# Reshaping a minibinder for a PIN domain-containing protein

An isoleucine flanked by two others on a helix is the landmark of this site. The target is a PIN domain-containing protein from Flavobacteriaceae, and the binder is a helical minibinder of 78 residues. All structures and outcomes here are computed, not measured.

Target: MKASDIERLIFSPFHTSKILHYFLSGAKSVNSKCIKTELVYLLLPFIYNNPIQSKLKNLNTNSKFNAFIVNTDFDIFISSLNQRINDYRKTTNTAIIILANEIDLDINEFLIPNTEIHYKEEKDNYLKPIYKAAYNLGVILGKEQYLSVFKKLRITEI

Starting binder: SEAAEKARELFQEFKEDGSAEALKRFAEYIVDNLSSGSSSEEKLKFFKEILKILPKKYQRVVEFAFYGYNYSFFDFLN

That isoleucine is the target's I97, and the binder lies against it with its second and fourth helices. Each variant is made from, and compared with, the baseline: the best design so far.

## A to Q at position 27

Q: With A to Q at position 27, would the binder lose grip?

A: Yes, its predicted grip loosens greatly. Binder A27, in helix 2, rests on target I97, whereas the variant has no reliable placement. Glutamine is probably too long or too polar for this spot.

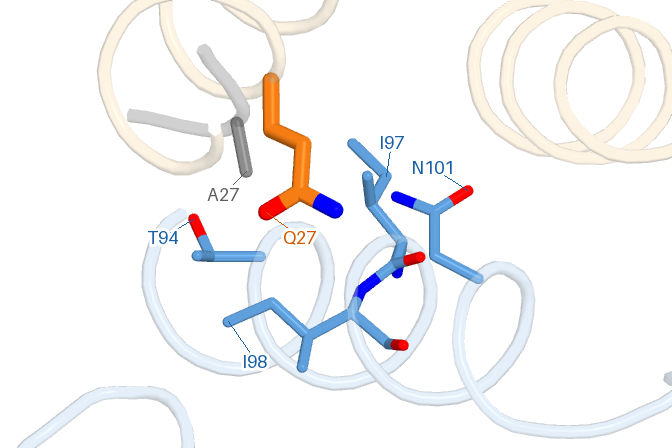
A to Q at position 27 near target T94, I97, I98 and N101, with the old side chain gray, the new one orange and target residues blue. The close-ups each come from a single predicted structure, whose polar contacts are dashed; the discussion ignores those that don't recur across predictions.

## V to L at position 61

Q: If I introduce V to L at position 61, does binding go down?

A: Yes, predicted binding drops. Binder V61, in helix 4, fits against target N93, I96 and I97, and leucine leaves the pose uncertain. Both are hydrophobic, so size or shape is the likely problem.

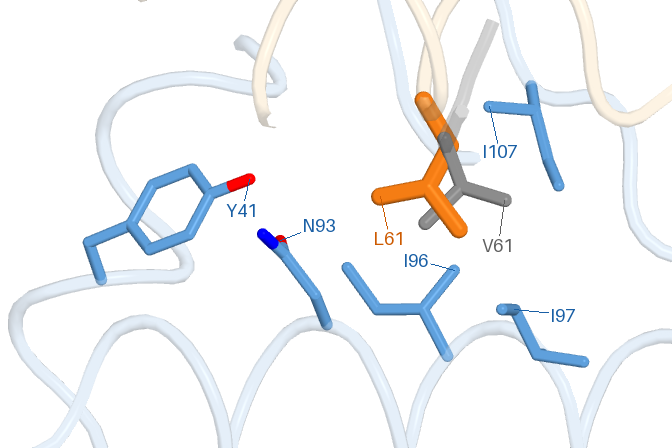
V to L at position 61, near target N93, I96 and I97.

## N to H at position 78

Q: Is N to H at position 78 expected to enhance or reduce affinity?

A: It is expected to do neither. This is the binder's last residue, and neither side chain keeps contact with the target. The starting design remains the baseline.

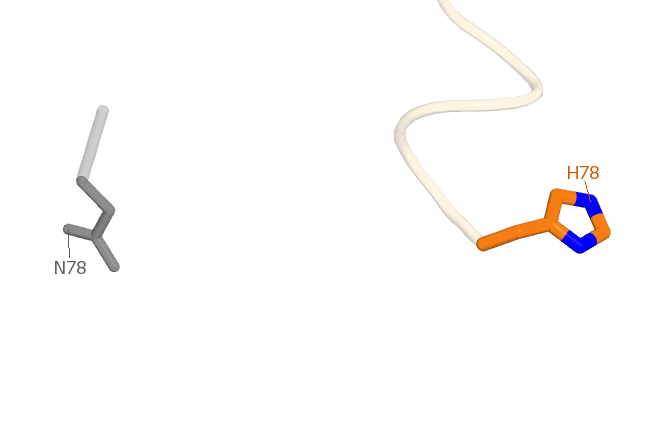
N to H at position 78, with the old binder overlaid on the new pose and no target residue close enough to draw.

## E to L at position 28, F to W at 64, L to W at 77

Q: What happens with E to L at position 28, F to W at 64 and L to W at 77?

A: Predicted binding falls sharply, and no dependable pose emerges. In the baseline, binder E28 grazes target P13 and T94, binder F64 leans on target T37, and binder L77 makes no lasting contact. Tryptophan may crowd position 64, but the mutations cannot be judged separately.

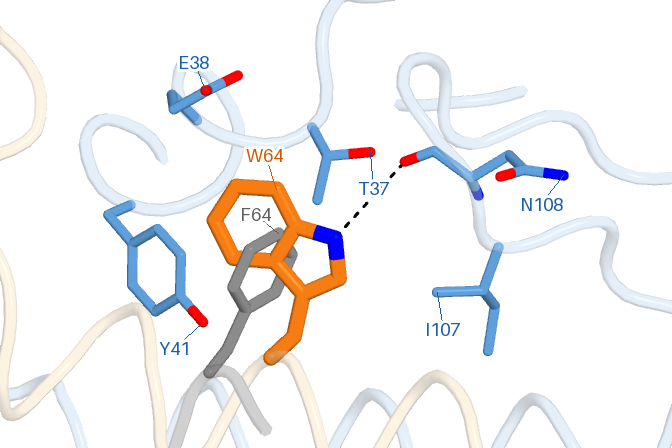
F to W at position 64, near target T37, E38 and Y41.

## Y to R at position 58

Q: Does Y to R at position 58 strengthen, weaken or preserve binding?

A: It weakens it, by this estimate. Binder Y58, in helix 4, covers target I97, while the arginine variant cannot be placed with confidence. A charged group plausibly makes a poor neighbor for this nonpolar surface.

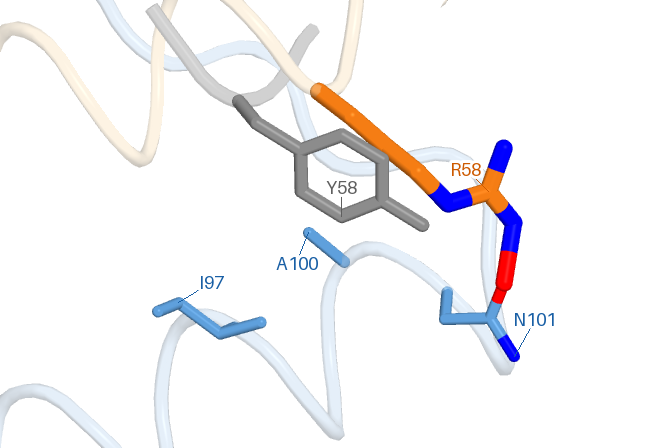
Y to R at position 58, near target I97, A100 and N101.

## L to V at position 77

Q: Would L to V at position 77 loosen the binder's grip?

A: No, its predicted grip stays about the same. Neither side chain, in helix 5, holds on to the target. Contacts shuffle elsewhere, with binder F64 gaining target Y41 and binder Y58 losing target I97, but the baseline stands.

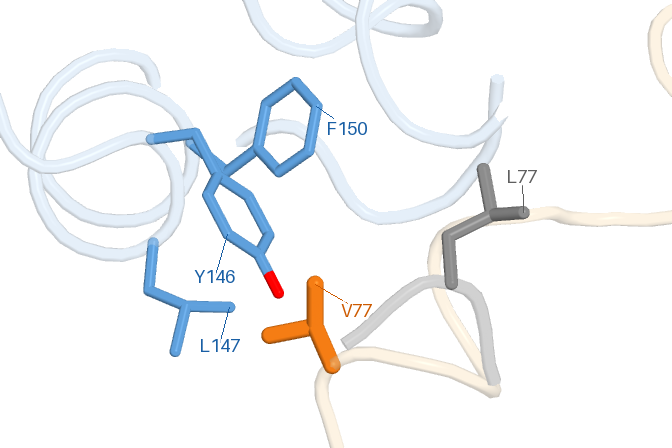
L to V at position 77, near target Y146, L147 and F150, with the old binder overlaid on the new pose.

## L to H at position 23

Q: If I introduce L to H at position 23, does binding go down?

A: Yes, predicted binding drops steeply. Binder L23, in helix 2, nestles against target I98 and N101, and histidine leaves no convincing pose. Its polar ring is probably a poor cover for isoleucine.

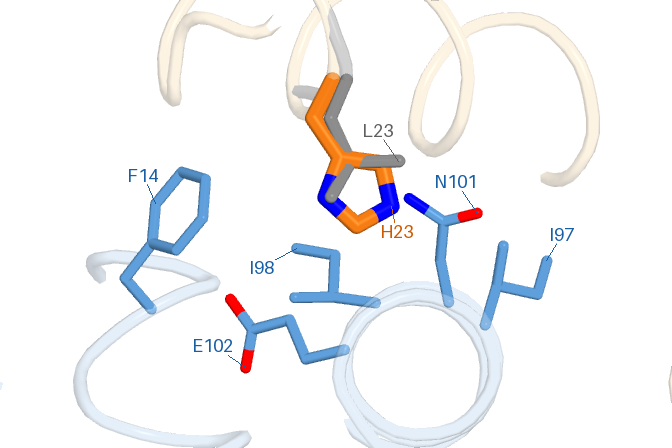
L to H at position 23, near target I97, I98 and N101.

## K to A at position 15, L to F at 23, K to Q at 24

Q: Are K to A at position 15, L to F at 23 and K to Q at 24 expected to enhance or reduce affinity?

A: Together they are expected to enhance it, and all join the baseline. Binder F23 keeps leucine's contacts with target I98 and N101 and adds I97. Binder Q24 touches target P13 and I98, where lysine touched P13 and F14. Position 15 stays out of contact, while binder R60 gains hydrogen bonds to target N108 and the I107 backbone. Fuller coverage of the isoleucines may help, though no mutation is tested alone.

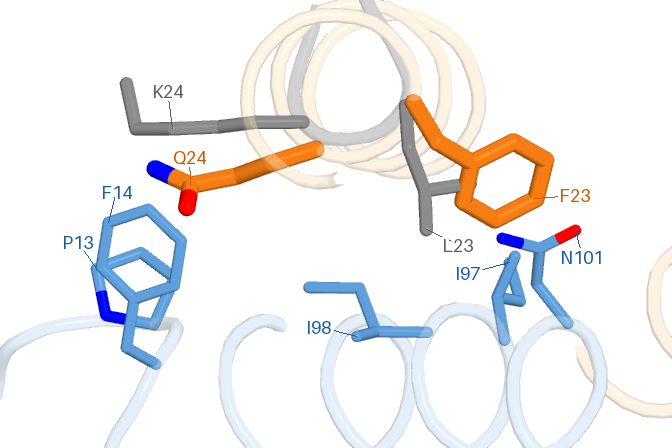
L to F at position 23 and K to Q at 24, near target P13, F14, I97, I98 and N101.

## F to L at position 23, S to G at 36, F to P at 64

Q: What happens with F to L at position 23, S to G at 36 and F to P at 64?

A: Predicted binding decreases greatly, and the pose becomes unreliable. Position 23 returns to the leucine that the starting design tolerates, and the binder's loop residue S36 only brushes target K90. Proline is the likeliest suspect: it can disrupt helix 4, and it removes a ring lying against target T37, Y41, I96 and I107.

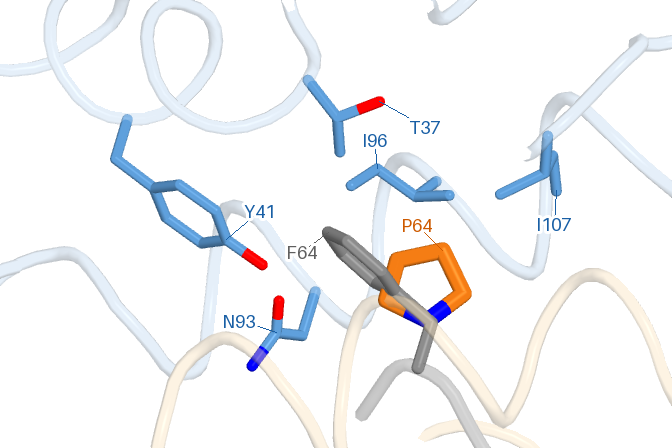
F to P at position 64, near target T37, Y41, I96 and I107.

## F to M at position 74

Q: Does F to M at position 74 strengthen, weaken or preserve binding?

A: It roughly preserves it, by this estimate. Binder F74, in helix 5, has no stable contact in this baseline, and methionine merely skims target T156. The mutation is not kept.

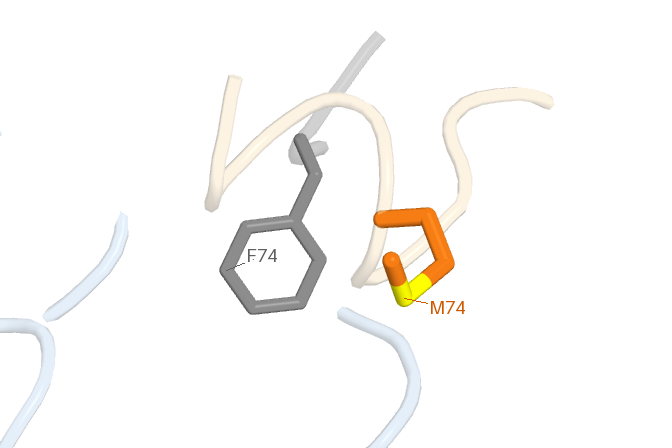
F to M at position 74, with the old binder overlaid on the new pose and no target residue close enough to draw.

## A to S at position 27

Q: With A to S at position 27, would the binder lose grip?

A: Yes, its predicted grip loosens. Serine still touches target I97, so the contacts alone do not explain the loss. Taken with the glutamine variant, it suggests that this position needs to be both small and nonpolar.

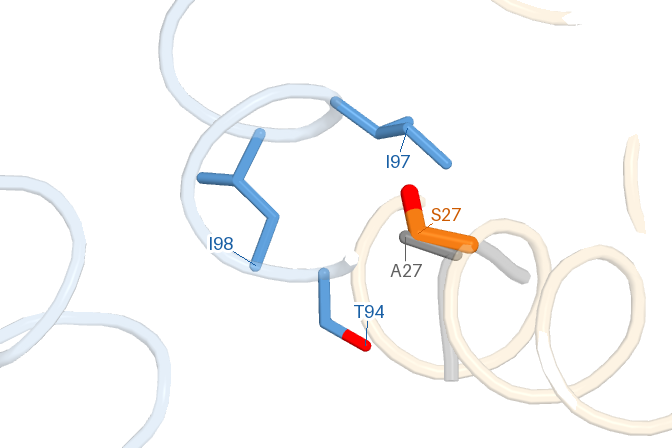
A to S at position 27, near target T94, I97 and I98.

## A to R at position 20

Q: If I introduce A to R at position 20, does binding go down?

A: No, predicted binding goes up, and R20 enters the baseline. Alanine, in helix 2, hardly reaches target F14. Arginine lays its long side chain against that ring and forms a salt bridge with target E102. These gains apparently outweigh the loss of binder R60's hydrogen bond to target N108.

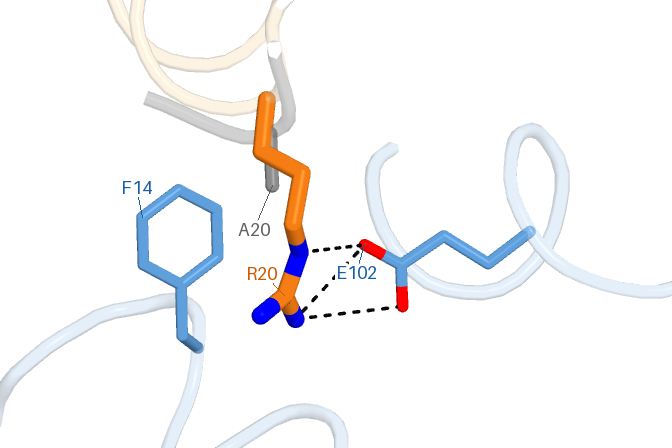
A to R at position 20, near target F14 and E102.

## A to V at position 65

Q: Is A to V at position 65 expected to enhance or reduce affinity?

A: It is expected to enhance it, and V65 is carried forward. Alanine, in helix 4, only grazes target N93, whereas valine presses against both N93 and I97. Its extra methyl groups probably fill a small gap.

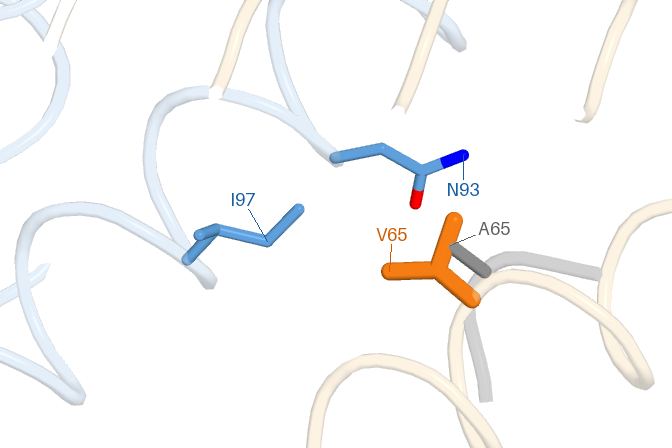
A to V at position 65, near target N93 and I97.

## R to V at position 20, V to F at 61, Y to W at 69

Q: What happens with R to V at position 20, V to F at 61 and Y to W at 69?

A: Predicted binding decreases greatly, and the pose shifts. Binder V20 loses the salt bridge to target E102 and scarcely meets target F14. Binder F61 gives up target I96 and picks up N101. Binder W69 abandons tyrosine's contact with target R89 and hydrogen bond to N93, moving to T37, E38 and Y41. Any of these could contribute, although trouble at 61 would echo the leucine variant.

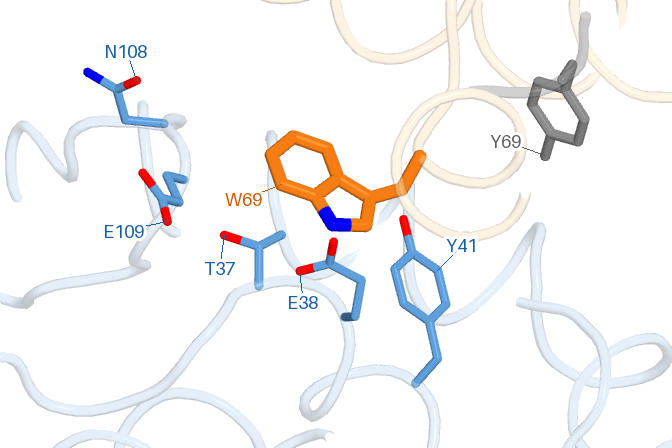
Y to W at position 69, near target T37, E38 and Y41, with the old binder overlaid on the new pose.

## F to Y at position 14, Y to L at 58, L to F at 77

Q: Do F to Y at position 14, Y to L at 58 and L to F at 77 strengthen, weaken or preserve binding?

A: They strengthen it, by this estimate, and all are kept. Binder Y14, in helix 1, hydrogen-bonds to target N101, which phenylalanine only skimmed. Binder L58 gives up tyrosine's hydrogen bond to N101 but sits against that residue and target A100. Binder F77 reaches target E38, N108 and E109, where leucine had no firm contact. Binder V65 loses touch with target I97. The gain belongs to the set as a whole.

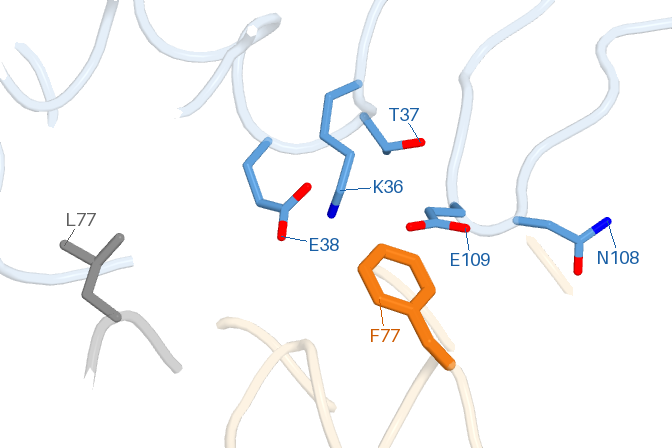
L to F at position 77, near target E38, N108 and E109, with the old binder overlaid on the new pose.

## G to Y at position 68

Q: Would G to Y at position 68 loosen the binder's grip?

A: No, its predicted grip stays about the same, and the baseline keeps glycine. Glycine, in helix 4, makes no lasting contact. Tyrosine lies against target Y41, R89 and I158, hydrogen-bonding to R89 and the I158 backbone. Meanwhile binder Y69 loses target R89 and binder F77 loses target E38, which may offset the gains.

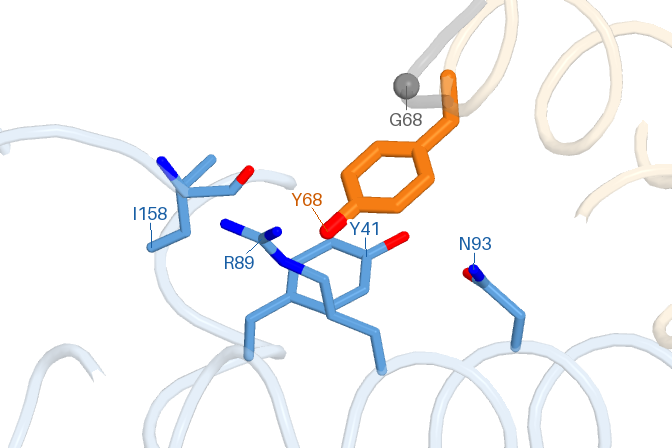
G to Y at position 68, near target Y41, R89 and I158.

## What this target wants

The best design overall is the baseline completed by the mutations at positions 14, 58 and 77. It is predicted to bind far better than the start, with a confidently modelled interface.

Final binder: SEAAEKARELFQEYAEDGSREAFQRFAEYIVDNLSSGSSSEEKLKFFKEILKILPKKLQRVVEFVFYGYNYSFFDFFN

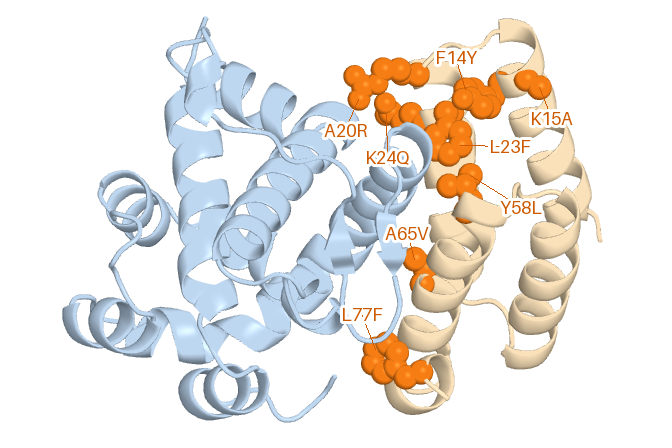
The whole final complex, with the target pale blue, the binder pale orange and side chains that differ from the start as orange spheres.

The predictions favor close, nonpolar packing along the target helix that carries I96, I97 and I98. On the binder, that means alanine at 27, valine at 61 and 65, and hydrophobic residues at 23 and 58, with phenylalanine and leucine there in the best design. Binder F64 extends the packing to target T37, Y41 and I107.

Around this core, the predictions favor arginine at binder position 20, which reaches target F14 and E102. The best design also pairs binder D32 with target K90, and hydrogen-bonds binder Y14 to target N101, binder Y69 to target N93 and binder R60 to target I107 and N108. Binder F77 adds contact at the edge. The separate worth of these contacts is untested.

The predictions discourage polar side chains at 27, histidine at 23, arginine at 58 and extra bulk at 61. Tryptophan and proline at 64 are suspect, though each appears only alongside other mutations. The single changes tried at 68, 74, 77 and 78 make little predicted difference, even when they add contacts.